Designing an antibody against an integrase arm-type DNA-binding domain

The target is an integrase arm-type DNA-binding domain-containing protein from Enterobacteriaceae, possibly just one domain of it: MAVLTPPLSASEVQKAKPAAKDYELFDGQGLTLFVRTTGKKIWRFRYKRPGSTTRTTITLGYYPVMSLASARTLHAEKLALLVQGG

The starting antibody Fv, numbered sequentially along each chain: VH: QVQLVESGGGLVQPGRSLRLSCAASGFTFSDYWMHWVRQVPGKGLEWVSGINYDGSSTVYADFVKGRFTIARDNAKNSLFLQMNSLRAEDTALYYCAKFIYYTGNSYYYSVVWGQGTTVTVSS VL: AIQMTQSPSSLSASVGDRVTITCRTSQTEYPEINWYQQKPGKAPKLLIYDNTFLASGVPSRFSGSGYGTDFTLTISSLQPEDFATYFCQQQENGRSAFGQGTKVEIK

Computed backbone of the complex, before any changes:
Amino acid sequence: MAVLTPPLSASEVQKAKPAAKDYELFDGQGLTLFVRTTGKKIWRFRYKRPGSTTRTTITLGYYPVMSLASARTLHAEKLALLVQGG
Amino acid sequence: QVQLVESGGGLVQPGRSLRLSCAASGFTFSDYWMHWVRQVPGKGLEWVSGINYDGSSTVYADFVKGRFTIARDNAKNSLFLQMNSLRAEDTALYYCAKFIYYTGNSYYYSVVWGQGTTVTVSS
Amino acid sequence: AIQMTQSPSSLSASVGDRVTITCRTSQTEYPEINWYQQKPGKAPKLLIYDNTFLASGVPSRFSGSGYGTDFTLTISSLQPEDFATYFCQQQENGRSAFGQGTKVEIK
Repeated sequence: MAVLTPPLSASEVQKAKPAAKDYELFDGQGLTLFVRTTGKKIWRFRYKRPGSTTRTTITLGYYPVMSLASARTLHAEKLALLVQGG
Repeated sequence: QVQLVESGGGLVQPGRSLRLSCAASGFTFSDYWMHWVRQVPGKGLEWVSGINYDGSSTVYADFVKGRFTIARDNAKNSLFLQMNSLRAEDTALYYCAKFIYYTGNSYYYSVVWGQGTTVTVSS
Repeated sequence: AIQMTQSPSSLSASVGDRVTITCRTSQTEYPEINWYQQKPGKAPKLLIYDNTFLASGVPSRFSGSGYGTDFTLTISSLQPEDFATYFCQQQENGRSAFGQGTKVEIK
């Protein structure tokens, strides 16, 4: 049973403020916004490779050059490749 | 205009204390981490301490070893460094600094350094 | 703790020379390397931020590059005003560290 986290809004992404430490906000299916203490915001995809017990994290791009919509598009492409074995 | 002005430096004997102050103006002081950096003339920059925007997190270089305390008063746009148990090797020019910071759609505010305040620790 | 190793400690160059300065960081995830120029009696001035981006008002002869843990500041054609000391900086979790500095002197 998965715990559902609401998807991010564009406003939440824009308004996310740096905290005392780096933290993540979750958009679902392993797509996260990594918020650095410097205020830098990084789109990441966390997933398990087929046949692996460990999670892998890859960088998709950097906000605001990569918007929430663009991050979701790239995330969907990466997720589709994972389903296809690759 | 954006400005940081340090004060409180001086000549003190080893083992004594000194409190540095930094007055900020021209930007929203409470939005940013603030830092102290020191430099022996003709030598490199050495980061001393940092404090987050609301003061809830403080970080220190290892050499500080509990001797210094960073603090801020956002209502007065002020940063402080309480320096206790001073040693000769603490002799330096002390800068107040705001480092690079990324805002959502853009960041406009670049790095800001003050002019520094001199601390001399000698007998 | 962040450890920064900068080289060389000094170099001599002539106006028009291409100058490279390197900085190695102990941090391997998402390094955000900034480069500063400092002239005697002055506070450091930001040149490059976030590895490769030119700060406002900085001439395009300055550039930053890097991969992994190794980062480089390049001055493509040294000018008389570029004789100074240069520092790399990294920030992480509110902490910061500076390289030891590179003094660029006139030959």

All structures and binding outcomes here come from computer prediction, not measurement.

With heavy-chain Y102E and G104K and light-chain Y30F installed, the first mutant is predicted to be a far inferior binder. The model cannot place it reliably, so only the old contacts offer clues. Heavy-chain Y102 lies against target T38, G39 and K40, and glutamate removes its ring, while lysine adds bulk near target Y63 and P64. Light-chain Y30 hydrogen-bonds to target T59, which phenylalanine's side chain cannot do. Any of these could be costly.

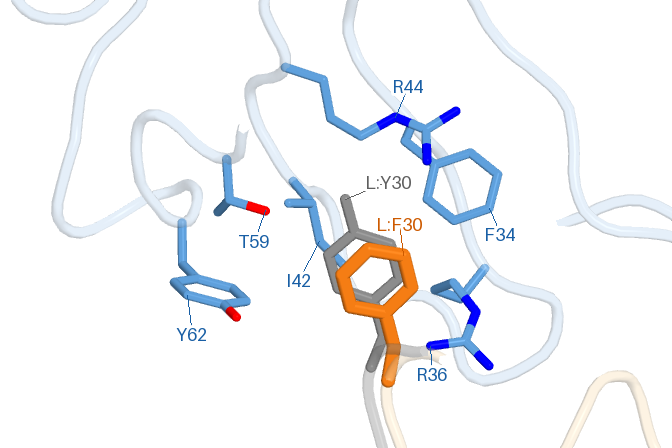
Light-chain Y30F overlaid on the earlier pose near target F34, I42, R44 and T59, with the old side chain gray, the new one orange and the target blue. These views use one predicted model apiece and draw its polar contacts as dashes; the description keeps to bonds found in a majority of the models.

Our model suggests that light-chain E29Q, Y30D and F53N enhance recognition of the target. D30 keeps the tyrosine's backbone hydrogen bond to target R36 and its bond to T59, gives up contact with F34, and adds a salt bridge to R44 and a hydrogen bond to Y62. A small acid seems well suited to this basic, hydroxyl-bearing strand surface. Q29 now makes a backbone hydrogen bond to target R36 and touches R44, while position 53 has no lasting contact either way. The mutations share the credit, and this becomes the working design.

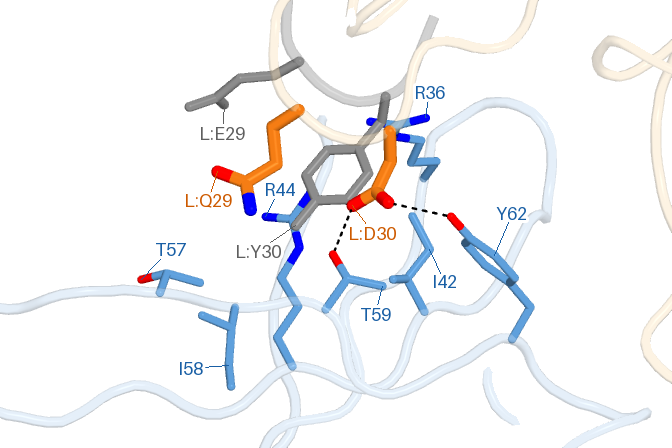
Light-chain Y30D and E29Q beside target R36, R44, T59 and Y62.

When heavy-chain Y102F and light-chain D30R and E32T are modeled, the complex is greatly destabilized, with no dependable pose. Light-chain D30 and E32 form salt bridges with target R44 and R36, respectively. Threonine cannot supply the charge, and arginine reverses it, so electrostatics is a likely cause. Losing the heavy-chain Y102 hydroxyl may also contribute.

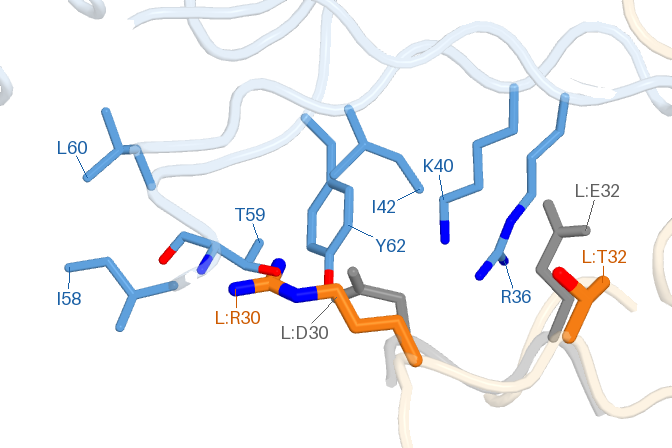
Light-chain D30R and E32T overlaid on the earlier pose near target R36, K40, T59 and Y62.

The model says heavy-chain Y102R and S106L severely weaken the interface, leaving the antibody's position uncertain. Arginine replaces a ring beside target K40 with a positive charge that the lysine may repel. Leucine enlarges a residue that only grazes target P64, and its effect cannot be separated from the arginine's.

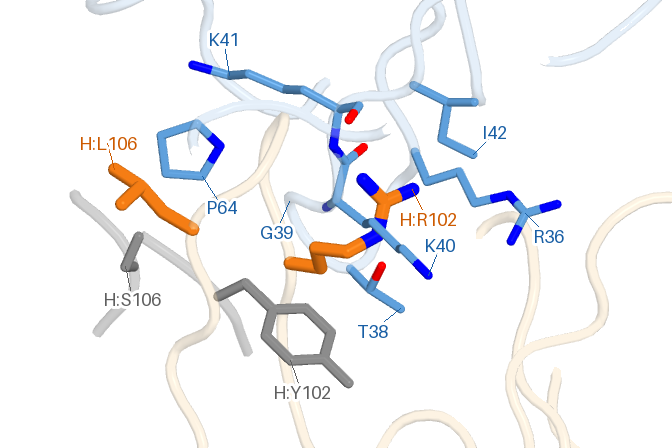
Heavy-chain Y102R and S106L overlaid on the earlier pose near target T38, G39, K40 and P64.

With heavy-chain N105Y and S106D installed, the mutant is expected to be a roughly equivalent binder. Y105 rests against target P64, which asparagine only brushes, while D106 loses serine's faint contact with that proline. This edge of the CDR-H3 loop appears tolerant, though the effects could be cancelling. Neither mutation is kept.

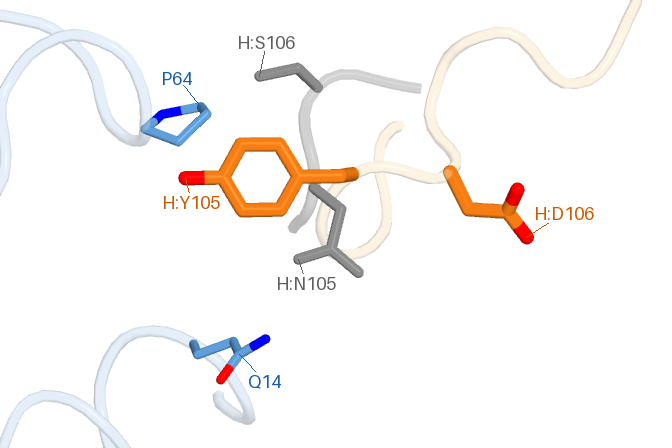
Heavy-chain N105Y and S106D with target Q14 and P64.

Our model suggests that heavy-chain W33Y and light-chain D30A greatly hinder recognition. Y33 preserves tryptophan's contacts with target A20 and T37 and adds a hydrogen bond to the A20 backbone. A30, however, keeps only its backbone bond to target R36, losing the R44 salt bridge and the contacts with I42, T59 and Y62. Nearby, light-chain Q29 and E32 lose hydrogen bonds to target R36 and T38. The damage clusters around the missing aspartate, making it the likelier cause.

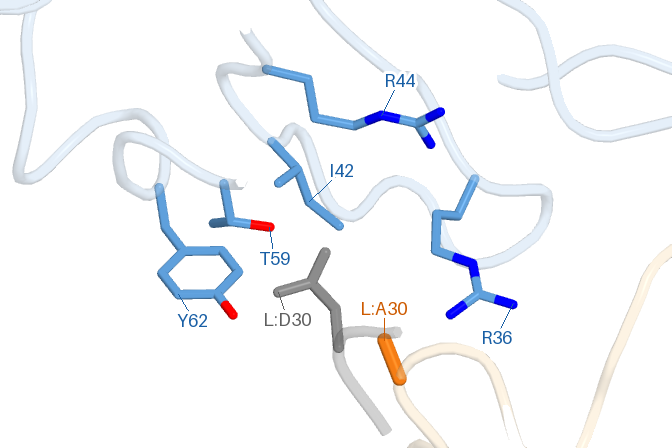
Light-chain D30A among target R36, I42, R44, T59 and Y62.

When light-chain D30W and G94Y are modeled, the complex is strongly destabilized and has no clear arrangement. Tryptophan cannot replace aspartate's salt bridge to target R44. G94 hydrogen-bonds to target T37 through its backbone, and a large ring may crowd that close approach or change the loop's shape.

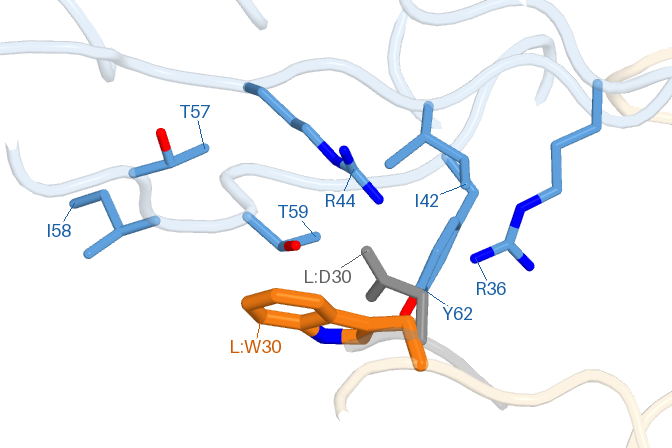
Light-chain D30W overlaid on the earlier pose near target R36, R44, T59 and Y62.

The model says heavy-chain N105R and light-chain D30R weaken the interface drastically, and it finds no convincing placement. Heavy-chain N105 only skims target Q14 and P64, so it has little contact to lose. Suspicion falls more heavily on R30, which again puts a positive charge by target R36 and R44.

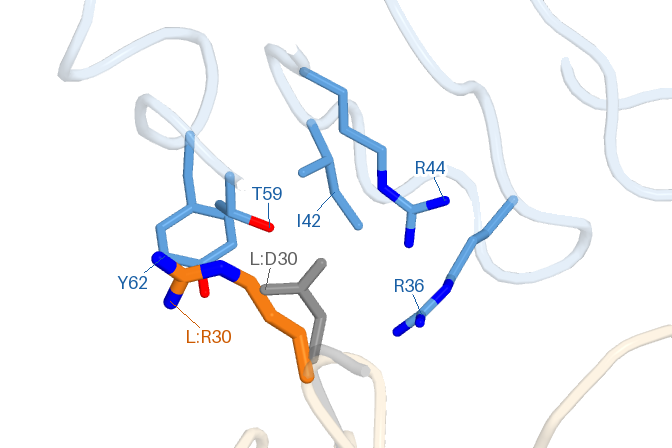
Light-chain D30R overlaid on the earlier pose near target R36, I42 and R44.

With light-chain E32Q, Q91L and N93S installed, the prediction is a much poorer binder whose pose is unresolved. Q32 keeps glutamate's shape but lacks the charge for a salt bridge with target R36. S93 may be too short to reach the target D22 backbone as asparagine does. L91 removes a polar group beside target T38. This mutant cannot tell us which change matters most.

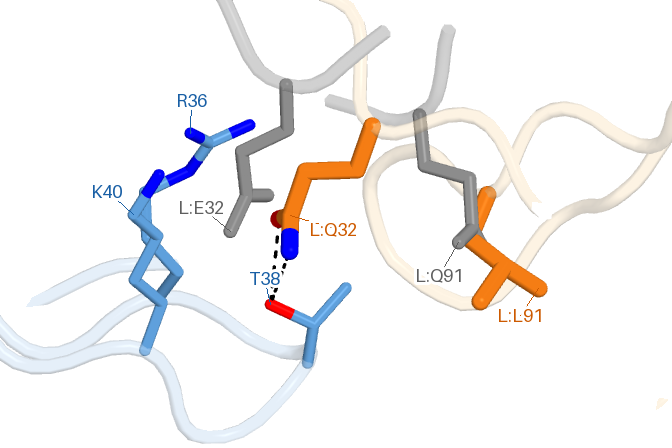
Light-chain E32Q and Q91L with target R36, T38 and K40.

Our model suggests that heavy-chain N52H and I100P improve recognition. Where asparagine hardly reaches target A20, histidine lies against it and hydrogen-bonds to its backbone. Position 100 has no steady contact before or after, so any benefit from proline is probably indirect, perhaps through stiffening CDR-H3. Although heavy-chain S57 and Y102 ease away from target A20 and T38, respectively, both mutations join the working design.

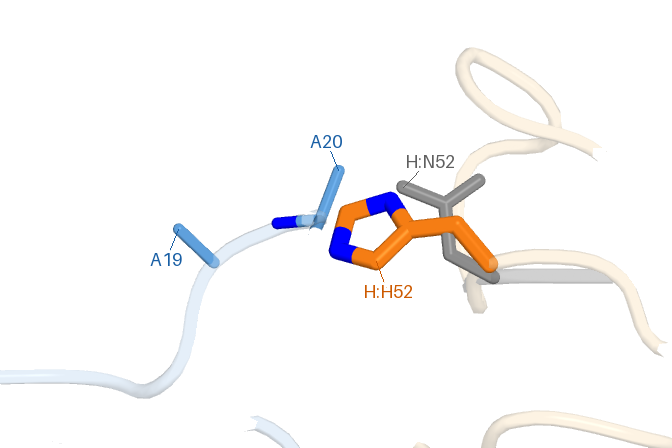
Heavy-chain N52H beside target A19 and A20.

When heavy-chain Y101R and light-chain N93D are modeled, the complex is greatly destabilized. R101 still touches target T38 but loses tyrosine's contact with P18. D93 retains the hydrogen bond to the target D22 backbone, but loses contact with K21 and sets its negative charge close to that of D22. Repulsion is a plausible cost: an acid that suits the target's basic strands need not suit this loop.

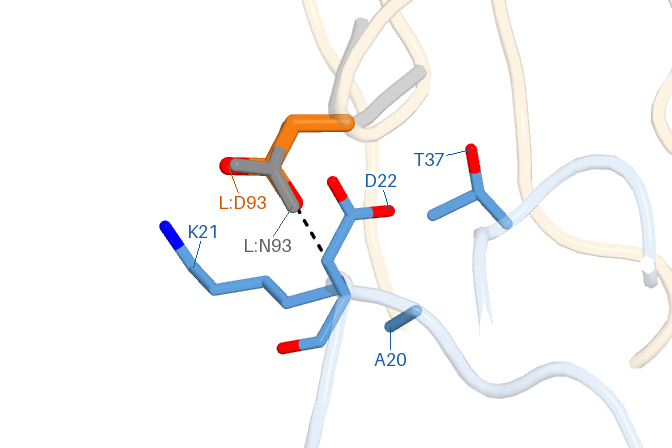
Light-chain N93D near target K21, D22 and T37.

The model says heavy-chain Y53Q with light-chain N93R and G94D severely weakens the interface, and no trustworthy pose emerges. All three positions hydrogen-bond to the target in the working design: heavy-chain Y53 to the P18 backbone, light-chain N93 to the D22 backbone and light-chain G94 to T37. Arginine might seem a natural partner for target D22, but any attraction fails to rescue this combination.

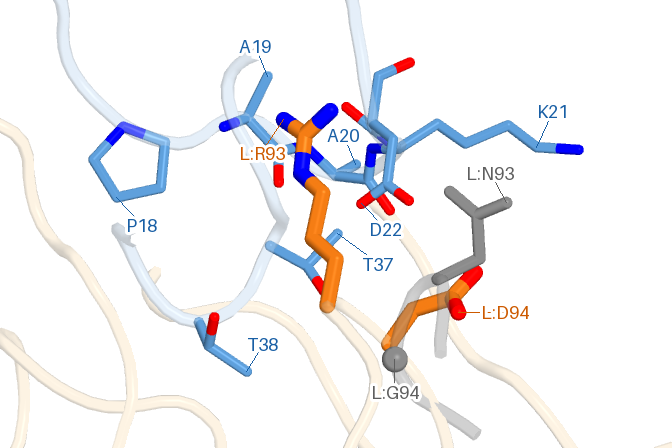
Light-chain N93R and G94D overlaid on the earlier pose near target K21, D22 and T37.

With heavy-chain H52F and light-chain Q91L installed, the mutant is predicted to be a superior binder. F52 gives up histidine's hydrogen bond but covers both target A19 and A20, a sensible match between a nonpolar ring and small methyl groups. L91 touches target T38 just as glutamine does. Heavy-chain W33 gains a hydrogen bond to the target T37 backbone, heavy-chain Y53 trades its bond to target P18 for nonpolar contact, and light-chain N93 loses touch with target K21. Both mutations enter the working design. Q91L also appeared alongside E32Q and N93S, which now look the likelier causes of that mutant's decline.

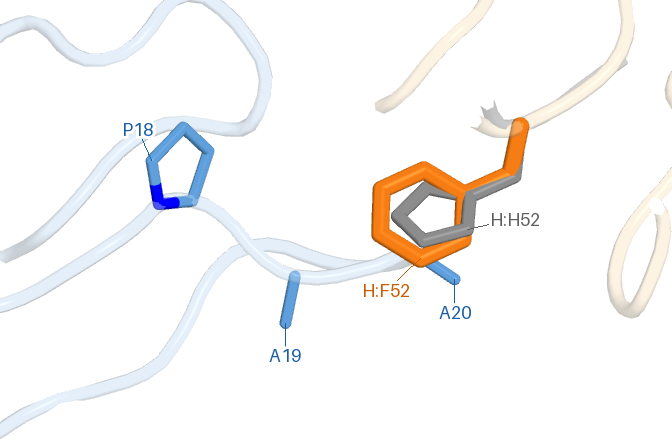
Heavy-chain H52F beside target P18, A19 and A20.

Our model suggests that heavy-chain W33N and Y53I sharply hinder recognition. N33 keeps a hydrogen bond to the target T37 backbone but loses tryptophan's broad contact with A20 and T37. I53 no longer holds target P18, and although heavy-chain F52 picks up that contact, it apparently cannot make up for the missing rings.

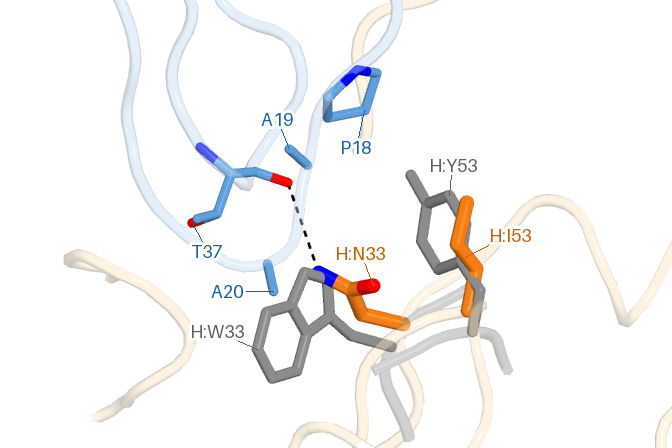
Heavy-chain W33N and Y53I with target P18, A19, A20 and T37.

When heavy-chain Y53F and Y101F and light-chain E92P are modeled, the complex is heavily destabilized and its geometry is uncertain. The old contacts do not readily explain this, since phenylalanines could still rest against target P18 and T38, and light-chain E92 scarcely meets target T37. One possibility is that proline distorts the loop carrying light-chain N93 and G94, though the lost hydroxyls may matter too.

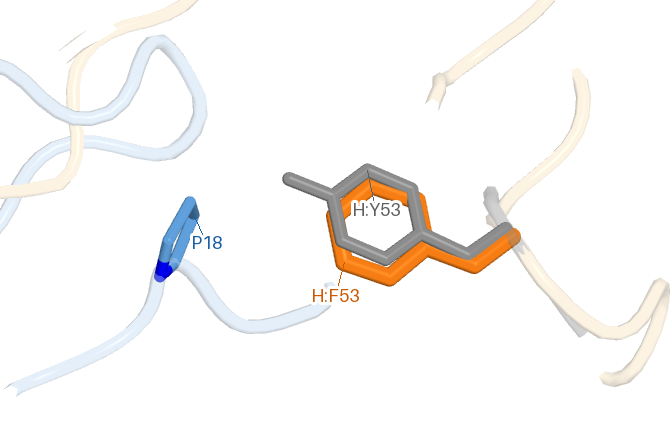
Heavy-chain Y53F overlaid on the earlier pose beside target P18.

The model says heavy-chain S57A and V111S leave the interface about as strong as before. Position 57 only brushes target A20 with either side chain, and position 111 has no steady target contact. Heavy-chain Y53 slips off target P18 at little apparent cost. The working design is unchanged.

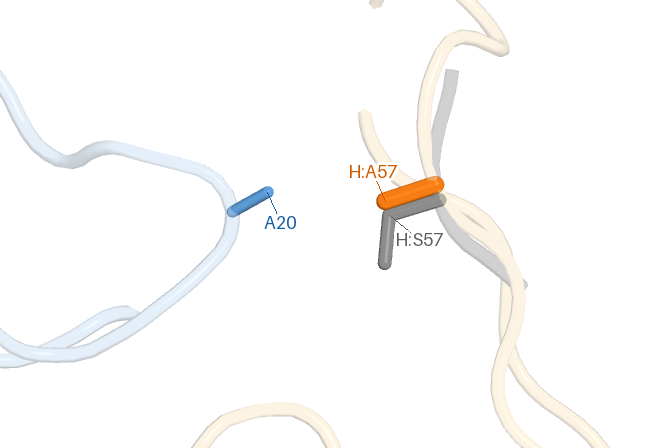
Heavy-chain S57A near target A20.

With heavy-chain W33Q and Y102H installed, the mutant is expected to be an inferior binder. H102 preserves the backbone-to-backbone hydrogen bond with target T38 and lies against T38, G39 and K40. Q33 still bonds to the target T37 backbone but, like asparagine before it, loses tryptophan's other contacts with A20 and T37. Heavy-chain Y53 also leaves target P18. The lost tryptophan surface is the more visible explanation, and neither mutation is kept.

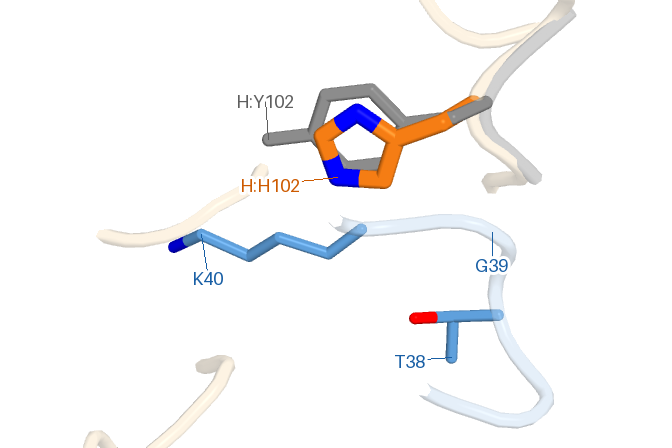
Heavy-chain Y102H beside target T38, G39 and K40.

The best design overall is the one formed by adding H52F and Q91L. Relative to the start, it carries heavy-chain N52F and I100P and light-chain E29Q, Y30D, F53N and Q91L. It is predicted to bind far better, and the model is confident in its interface.

Its sequence is: VH: QVQLVESGGGLVQPGRSLRLSCAASGFTFSDYWMHWVRQVPGKGLEWVSGIFYDGSSTVYADFVKGRFTIARDNAKNSLFLQMNSLRAEDTALYYCAKFPYYTGNSYYYSVVWGQGTTVTVSS VL: AIQMTQSPSSLSASVGDRVTITCRTSQTQDPEINWYQQKPGKAPKLLIYDNTNLASGVPSRFSGSGYGTDFTLTISSLQPEDFATYFCQQLENGRSAFGQGTKVEIK

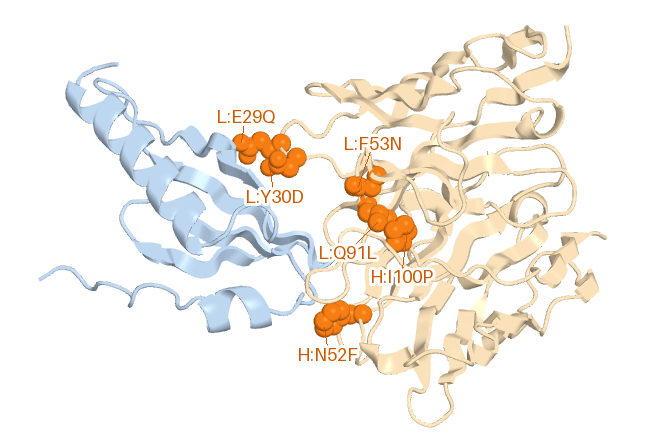
The final complex, with the target pale blue, the antibody pale orange and side chains that differ from the start as orange spheres.

Because the mutations came in groups, individual preferences remain inferences. On the target's basic strands, the predictions favor acids: light-chain D30 for target R44, T59 and Y62, light-chain E32 for target R36, and the untested light-chain D50 for target K40. Light-chain Q29 adds hydrogen bonds to target R36 and T57.

Around the target's P18 to A20 and T37 to K40 stretches, the predictions favor aromatic rings at heavy-chain W33, F52, Y53, Y101 and Y102, with light-chain L91 fitting beside target T38. They also favor keeping neutral N93 and tiny G94 in the light chain, bonded to target D22 and T37. Heavy-chain positions 57, 105, 106 and 111 look more forgiving. The changes to avoid are removing or reversing the light-chain acids, putting an acid next to target D22, enlarging light-chain G94, and trading the heavy-chain rings for charged or smaller polar side chains.